Interviewer: The target is a phage tail assembly protein from Delftia: MTGKTEVTDKPQAATQNTVGGRPCVTVTLETPIKREGGDLAKIQIIKPQTGDLRGVSLVDLMQMNTDAIVKVLPRVTHPSIVPHEVKDMDISDVLQVGTELVNFLLPASARDQAGV

The starting design is a minibinder of 94 residues: SAYYARLAAEFKKNYPGTYERLVKAVNLVVRKGDKSGLEELAKVMKEFSPEERGLVARVINYIALEGSKPVKDYEKILKAWQDINSMILNVLLQ

Computed backbone of the complex, before any changes:
Amino acid sequence: MTGKTEVTDKPQAATQNTVGGRPCVTVTLETPIKREGGDLAKIQIIKPQTGDLRGVSLVDLMQMNTDAIVKVLPRVTHPSIVPHEVKDMDISDVLQVGTELVNFLLPASARDQAGV
Amino acid sequence: SAYYARLAAEFKKNYPGTYERLVKAVNLVVRKGDKSGLEELAKVMKEFSPEERGLVARVINYIALEGSKPVKDYEKILKAWQDINSMILNVLLQ
């Protein structure tokens, strides 16, 4: 039991990456976002707080409604991406990033209400 | 991400038959547009306690993400994804 930490990673080691003390996960984009000075290939998705969801229906976000994704991603990414960059993202990357967002919002397993 | 791949692998280790059911059902929806897959996904989720359904939903979404990679009809992929997550929400609210 003590040698198995994968699913029950309760101290959130797999999600212990933080931005400003908030849990996050790193996503490698299949199609880097083009920027002056170099393409952005990796972004961190930060666990949303209530204020990050302002003006956005939770149901729409959970269903990967495009308008909801475009509004929320700029608020919960590091480096922060802007709405037109979100709109230009490859669909496969939108699905990858949206899945991480949805996973933060799904009910946790028994004791993991804050993470993953 | 590596975390969710590991979550799915642990689920497969603990529930290999159920994992196979999830893969088949997701592929029906994602690759074939066959809505009977949604009924099977809901059935599997309901076999778990309410406290465990969030875990099962995460595994379903991982399987859907991986299963959609060879599919190039992006409108079909998005529709399938929306249908799967609508099903998940319906089960979680029960």

Where do they meet?

Designer: On a largely helical face of the target, where V59, M62, M64, I91, L95, L106 and P107 offer hydrophobic surface among polar residues such as Q63, E100 and N103. The binder covers it mainly with helices 4 and 5, helped by helix 1. Every structure and outcome here is a computational prediction, with nothing measured in a lab.

Interviewer: What does G54->K do, in the binder's helix 4?

Designer: Predicted affinity falls, so the parent sequence, our best so far, keeps glycine. G54 only grazes target L106 and P107. A long, charged side chain may fit poorly there, but the lysine cannot be placed reliably, so the cause is uncertain.

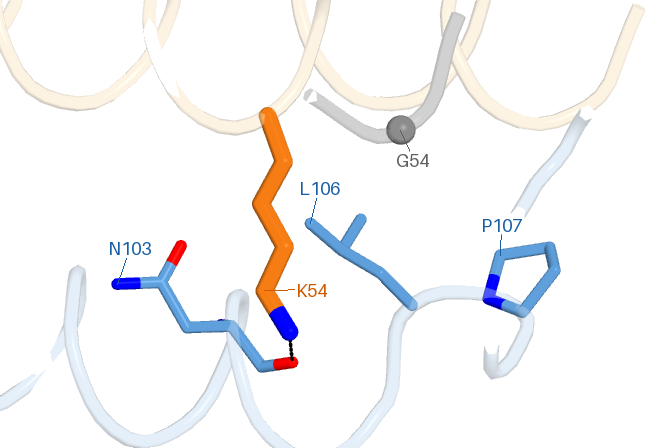
Binder G54->K beside target N103, L106 and P107, with the old side chain gray, the new one orange and target residues blue. Throughout, dashed lines are the polar contacts of just the one model drawn; the description keeps to bonds found in a majority of the models.

Interviewer: And Y4->L, in helix 1?

Designer: That is expected to enhance affinity, and it enters the parent sequence. Tyrosine rests against target E100 and N103, while leucine keeps only N103. A smaller side chain may sit more comfortably on this polar patch, though no new contact accounts for the gain.

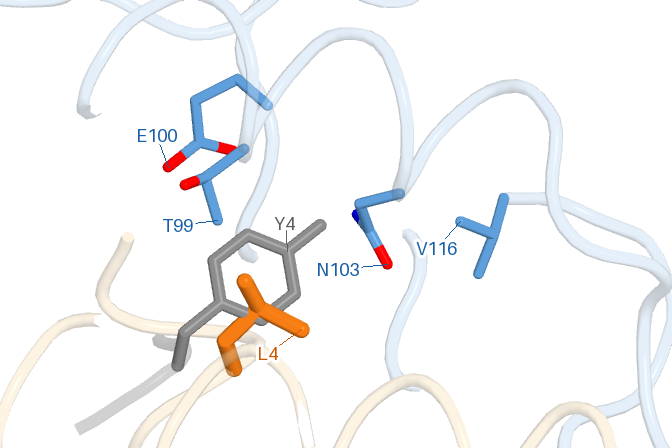
Binder Y4->L with target T99, E100, N103 and V116.

Interviewer: How about R6->E in helix 1 together with Y15->H in a loop?

Designer: The pair is predicted to be harmless, with no real gain, and is not kept. Position 6 has no lasting target contact with either charge. Histidine loses the hydrogen bond and packing that tyrosine has with target R111, suggesting that those contacts are dispensable.

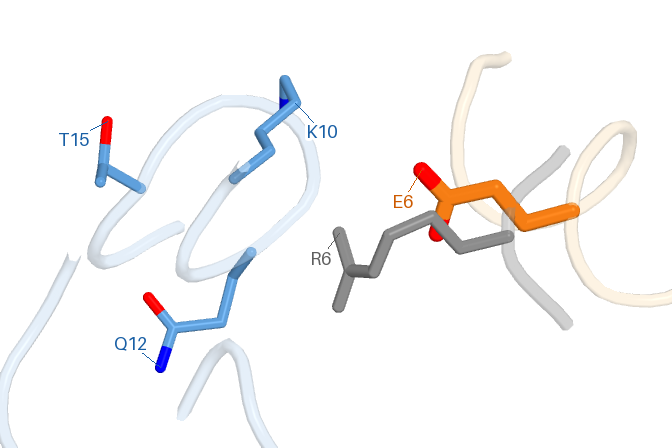
Binder R6->E with target K10, Q12 and T15.

Interviewer: What about N61->Q in helix 4 with S86->D in helix 5?

Designer: Predicted affinity holds steady, and the parent sequence stands. Position 61 shifts its light contact from target V102 and L106 to T99 and V102, while aspartate preserves serine's hydrogen bond to target Q63. Binder N85 gains contacts with target M62, but binder L4 and Y74 lose some packing, so the changes may cancel.

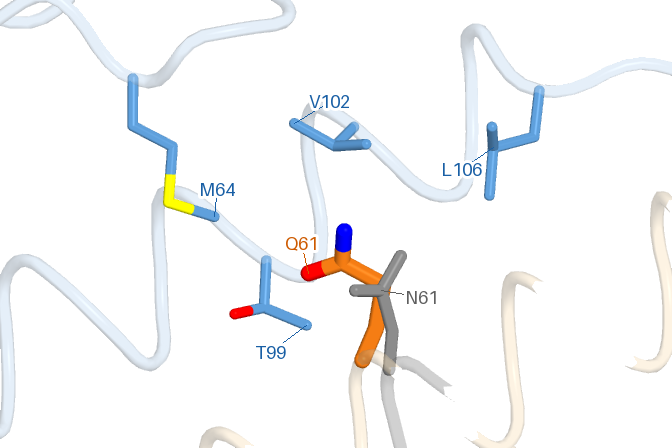
Binder N61->Q with target M64, T99, V102 and L106.

Interviewer: What happens with W81->F, in helix 5?

Designer: Predicted affinity rises sharply, and the mutation is kept. Tryptophan lies against target M64, L95, T99 and V102, and phenylalanine retains M64 and L95. Nearby, binder L78 now reaches target T66, and binder Q82 and N85 meet target M64. My inference is that the smaller ring still covers the hydrophobic patch while letting the surrounding helix settle against it.

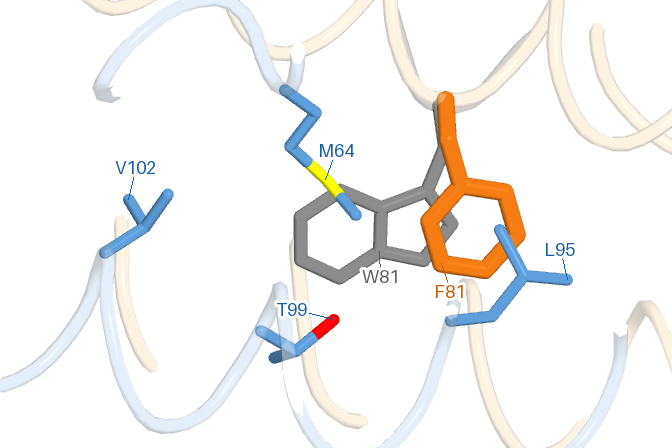
Binder W81->F with target M64, L95, T99 and V102.

Interviewer: And R58->S, in helix 4?

Designer: It is predicted to be damaging, so arginine stays. R58 hydrogen-bonds to the target backbone at N103, L106 and P107, lies along N103 and L106, and forms a salt bridge with target D112. Serine only brushes N103 and L106, and seems too short to replace that network. The hydrogen bond from binder S86 to target Q63 also disappears.

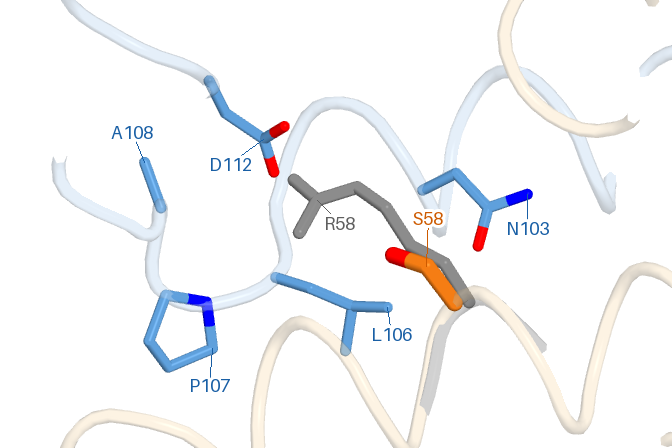
Binder R58->S with target N103, L106, P107 and D112.

Interviewer: How does L65->Y fare, further along that helix?

Designer: This mutant is computed to be unfavorable and is set aside. Leucine sits against target L95 and T99, whereas tyrosine meets L95 and Q96. The bulky, rigid ring may fit less well against the target helix, although the contacts alone do not settle it.

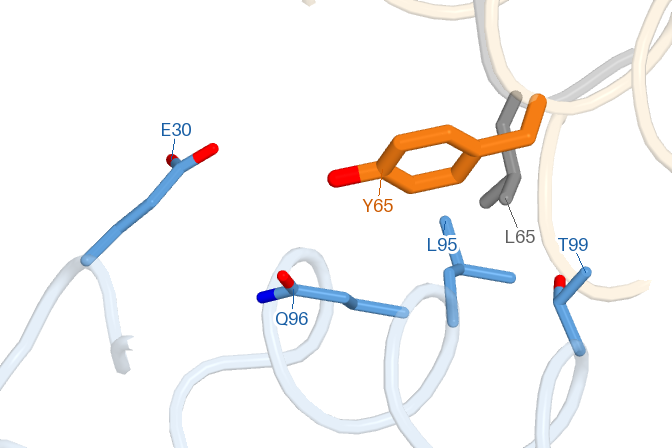
Binder L65->Y with target L95, Q96 and T99.

Interviewer: Suppose R58->M is combined with L78->Y in helix 5?

Designer: Together they are expected to reduce affinity, and neither is kept. Methionine preserves packing with target N103 and L106 but cannot supply arginine's hydrogen bonds or salt bridge. Tyrosine trades target T66 for M64, I91, V94 and L95, including a hydrogen bond to the M64 backbone, while binder Q82 and N85 lose M64. Given the serine mutant, I suspect the missing arginine, but tyrosine's own effect is unresolved.

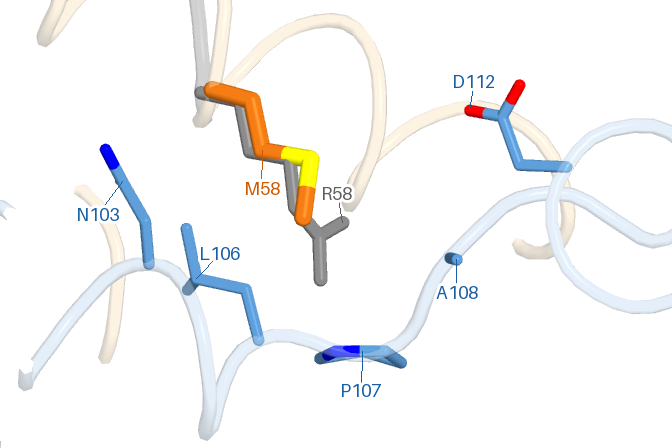
Binder R58->M with target N103, L106, P107 and D112.

Interviewer: What does L55->D do, in helix 4?

Designer: It is predicted to be helpful and joins the parent sequence. Leucine only skims target S109 and D112, whereas aspartate forms a hydrogen bond with S109. That bond plausibly outweighs the cost of bringing a negative charge close to the similarly charged D112.

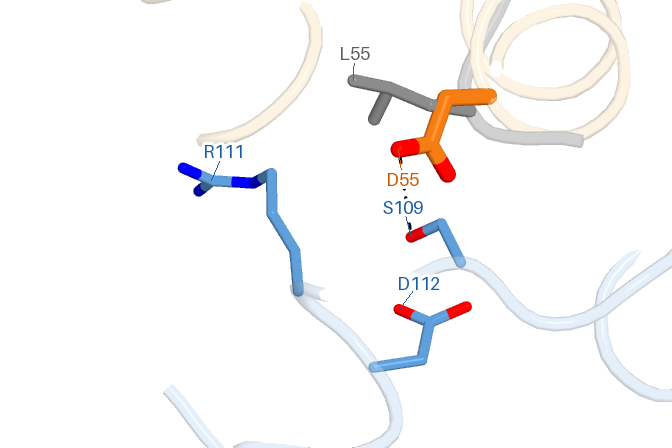
Binder L55->D with target S109, R111 and D112.

Interviewer: And L4->T in helix 1 with Y74->K in helix 5?

Designer: Predicted affinity rises, and both are carried forward. Threonine replaces leucine's packing against target N103 with a light touch on E100 and N103. Lysine keeps tyrosine's contact with target I91 but drops S92, and binder S1 gains target V25. Neither position seems to need a large hydrophobic group, but I cannot assign the gain to either mutation alone.

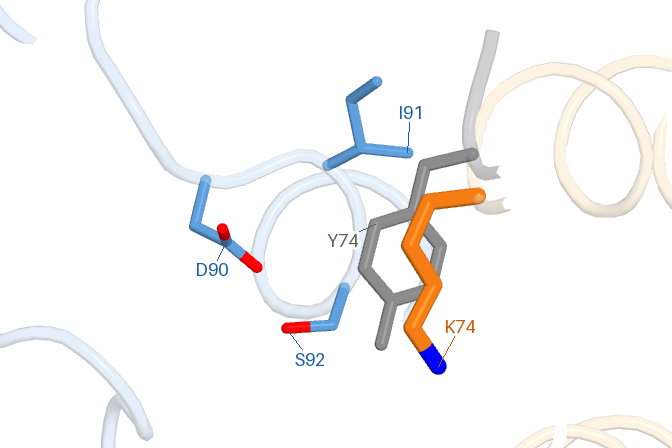
Binder Y74->K with target D90, I91 and S92.

Interviewer: What about E52->S, in helix 4?

Designer: Predicted affinity is essentially unchanged, so glutamate remains. Neither side chain engages the target consistently, which probably explains why removing the charge matters so little.

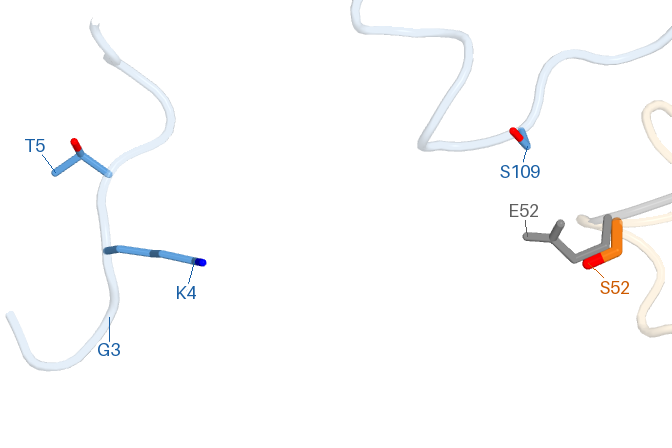
Binder E52->S with target G3, K4, T5 and S109.

Interviewer: How does the loop mutation Y15->E fare alongside L65->S?

Designer: They are predicted to be tolerated, without improvement, and are not adopted. Position 15 makes no stable target contact before or after. Serine gives up leucine's packing with target L95 and T99 for a faint touch on T99, and binder N85 loses target Q63. Leucine's packing therefore looks optional, which fits the idea that tyrosine's problem at 65 is bulk.

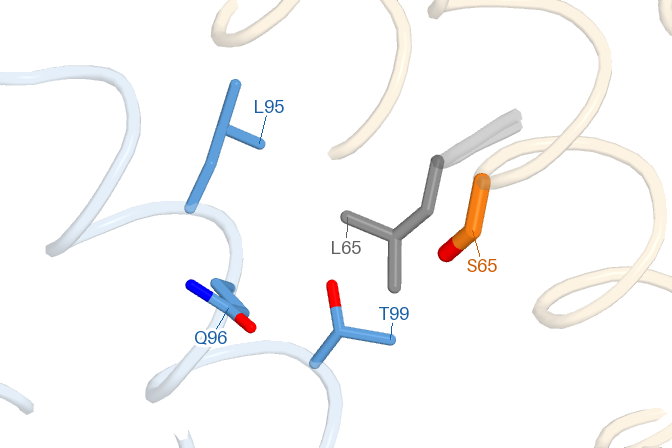
Binder L65->S with target L95, Q96 and T99.

Interviewer: And I77->A, in helix 5?

Designer: That is predicted to be advantageous, and this mutant becomes the parent sequence. Isoleucine presses against target L95, which alanine scarcely reaches. Binder L78 also loses target T66, and binder N85 loses target M64. These losses do not explain the gain, though the smaller side chain might relieve crowding.

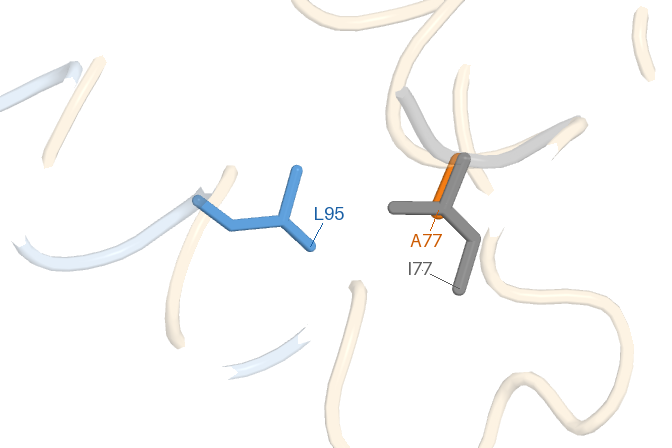
Binder I77->A with target L95.

Interviewer: What happens with N85->V, in the same helix?

Designer: Predicted affinity falls steeply, so asparagine stays. N85 lies against target Q63, while valine contacts target V102 instead. Binder Q82 loses target M64, and binder Y3 picks up target A14. The branched, nonpolar valine may disturb how this helix sits beside the target's Q63 and M64, where an amide has polar partners nearby.

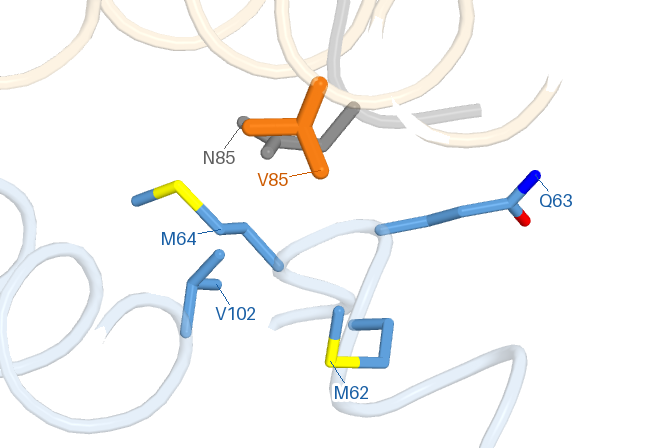
Binder N85->V with target M62, Q63, M64 and V102.

Interviewer: And I88->W, a turn further on?

Designer: It is computed to be neutral and is left out. Isoleucine just grazes target L106, whereas tryptophan spreads over M62, V102 and L106. Binder N85 gains a hydrogen bond to the target's M62 backbone, but binder E75 and F81 lose target I91 and T99, respectively. Extra bulk here may simply trade one area of contact for another.

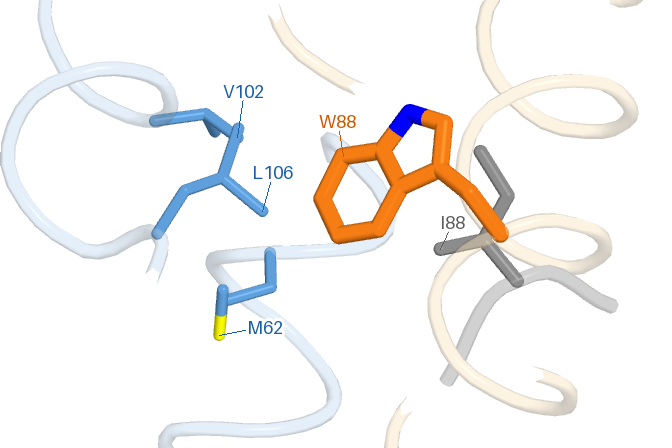
Binder I88->W with target M62, V102 and L106.

Interviewer: Returning to helix 4, what does G54->A do?

Designer: Predicted affinity hardly moves, and glycine is retained. The added methyl turns a glancing contact with target L106 and P107 into packing against P107, but binder L92 loses that same proline. Set beside the lysine mutant, this suggests room for a small residue.

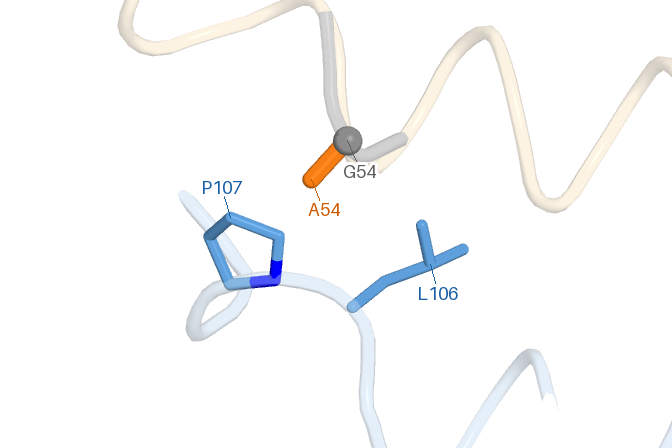
Binder G54->A with target L106 and P107.

Interviewer: How about L65->M?

Designer: The swap is predicted to be harmless but no better, so leucine stays. In this parent sequence it contacts target L95, Q96 and T99. Methionine keeps L95 and Q96, while binder F81 also loses target T99. A flexible chain can presumably adapt where tyrosine's ring cannot.

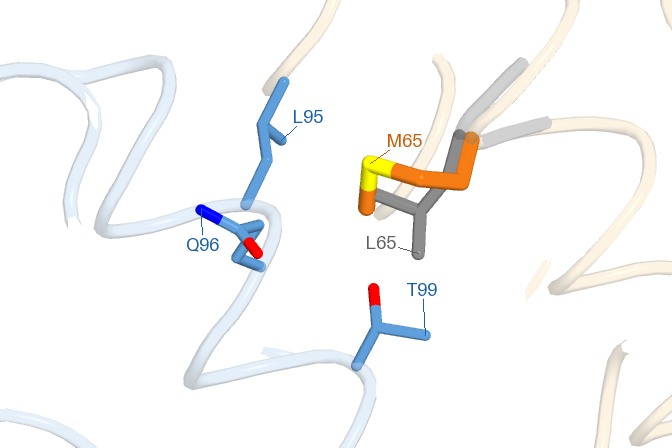
Binder L65->M with target L95, Q96 and T99.

Interviewer: And Y3->S, in helix 1?

Designer: Predicted affinity stays about level, and the parent sequence is unchanged. Tyrosine has only a marginal contact with target D112 and serine has no persistent one, so there is apparently little to lose.

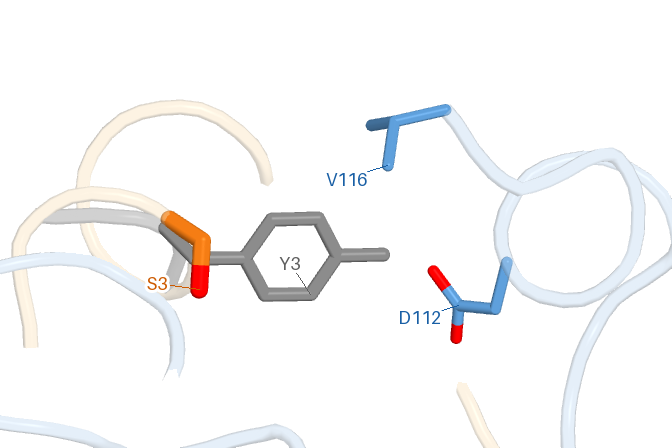
Binder Y3->S with target D112 and V116.

Interviewer: Which design comes out best overall?

Designer: The one carrying Y4->T, L55->D, Y74->K, I77->A and W81->F. Its interface is modelled with confidence, and its predicted affinity is far above that of the start. Its sequence is: SAYTARLAAEFKKNYPGTYERLVKAVNLVVRKGDKSGLEELAKVMKEFSPEERGDVARVINYIALEGSKPVKDKEKALKAFQDINSMILNVLLQ

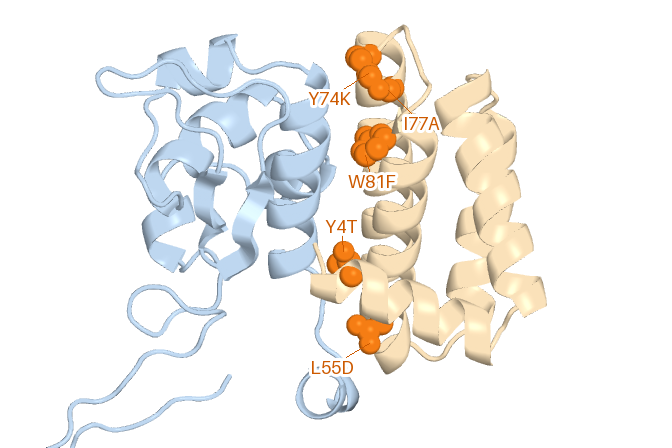
The whole final complex, with the target pale blue, the binder pale orange and side chains that differ from the start as orange spheres.

Interviewer: What does this target want from a binder?

Designer: The predictions favor a hydrophobic center of moderate bulk with well-placed polar groups around it. Binder F81 covers target M64, L95 and T99, and phenylalanine is strongly preferred to tryptophan there, with alanine preferred to isoleucine at nearby 77. Binder A57, L89 and L92 extend the nonpolar contact to target L106, V59, M62 and P107, though no mutant tests them.

Among the binder's polar positions, they favor arginine at 58 to hydrogen-bond with the target backbone at N103, L106 and P107, aspartate at 55 for target S109, and asparagine at 85 beside target Q63. Serine or aspartate at binder position 86 can also hydrogen-bond to that glutamine. Binder T4 and K74 are supported only as a pair.

On the binder, the predictions argue against valine at 85 above all, and against losing R58, placing lysine at 54 or placing tyrosine at 65. Positions 3, 6, 15 and 52 look permissive. Added contact alone does not reliably raise predicted affinity, and around target L95, at binder positions 77 and 81, the smaller side chain is the favored one.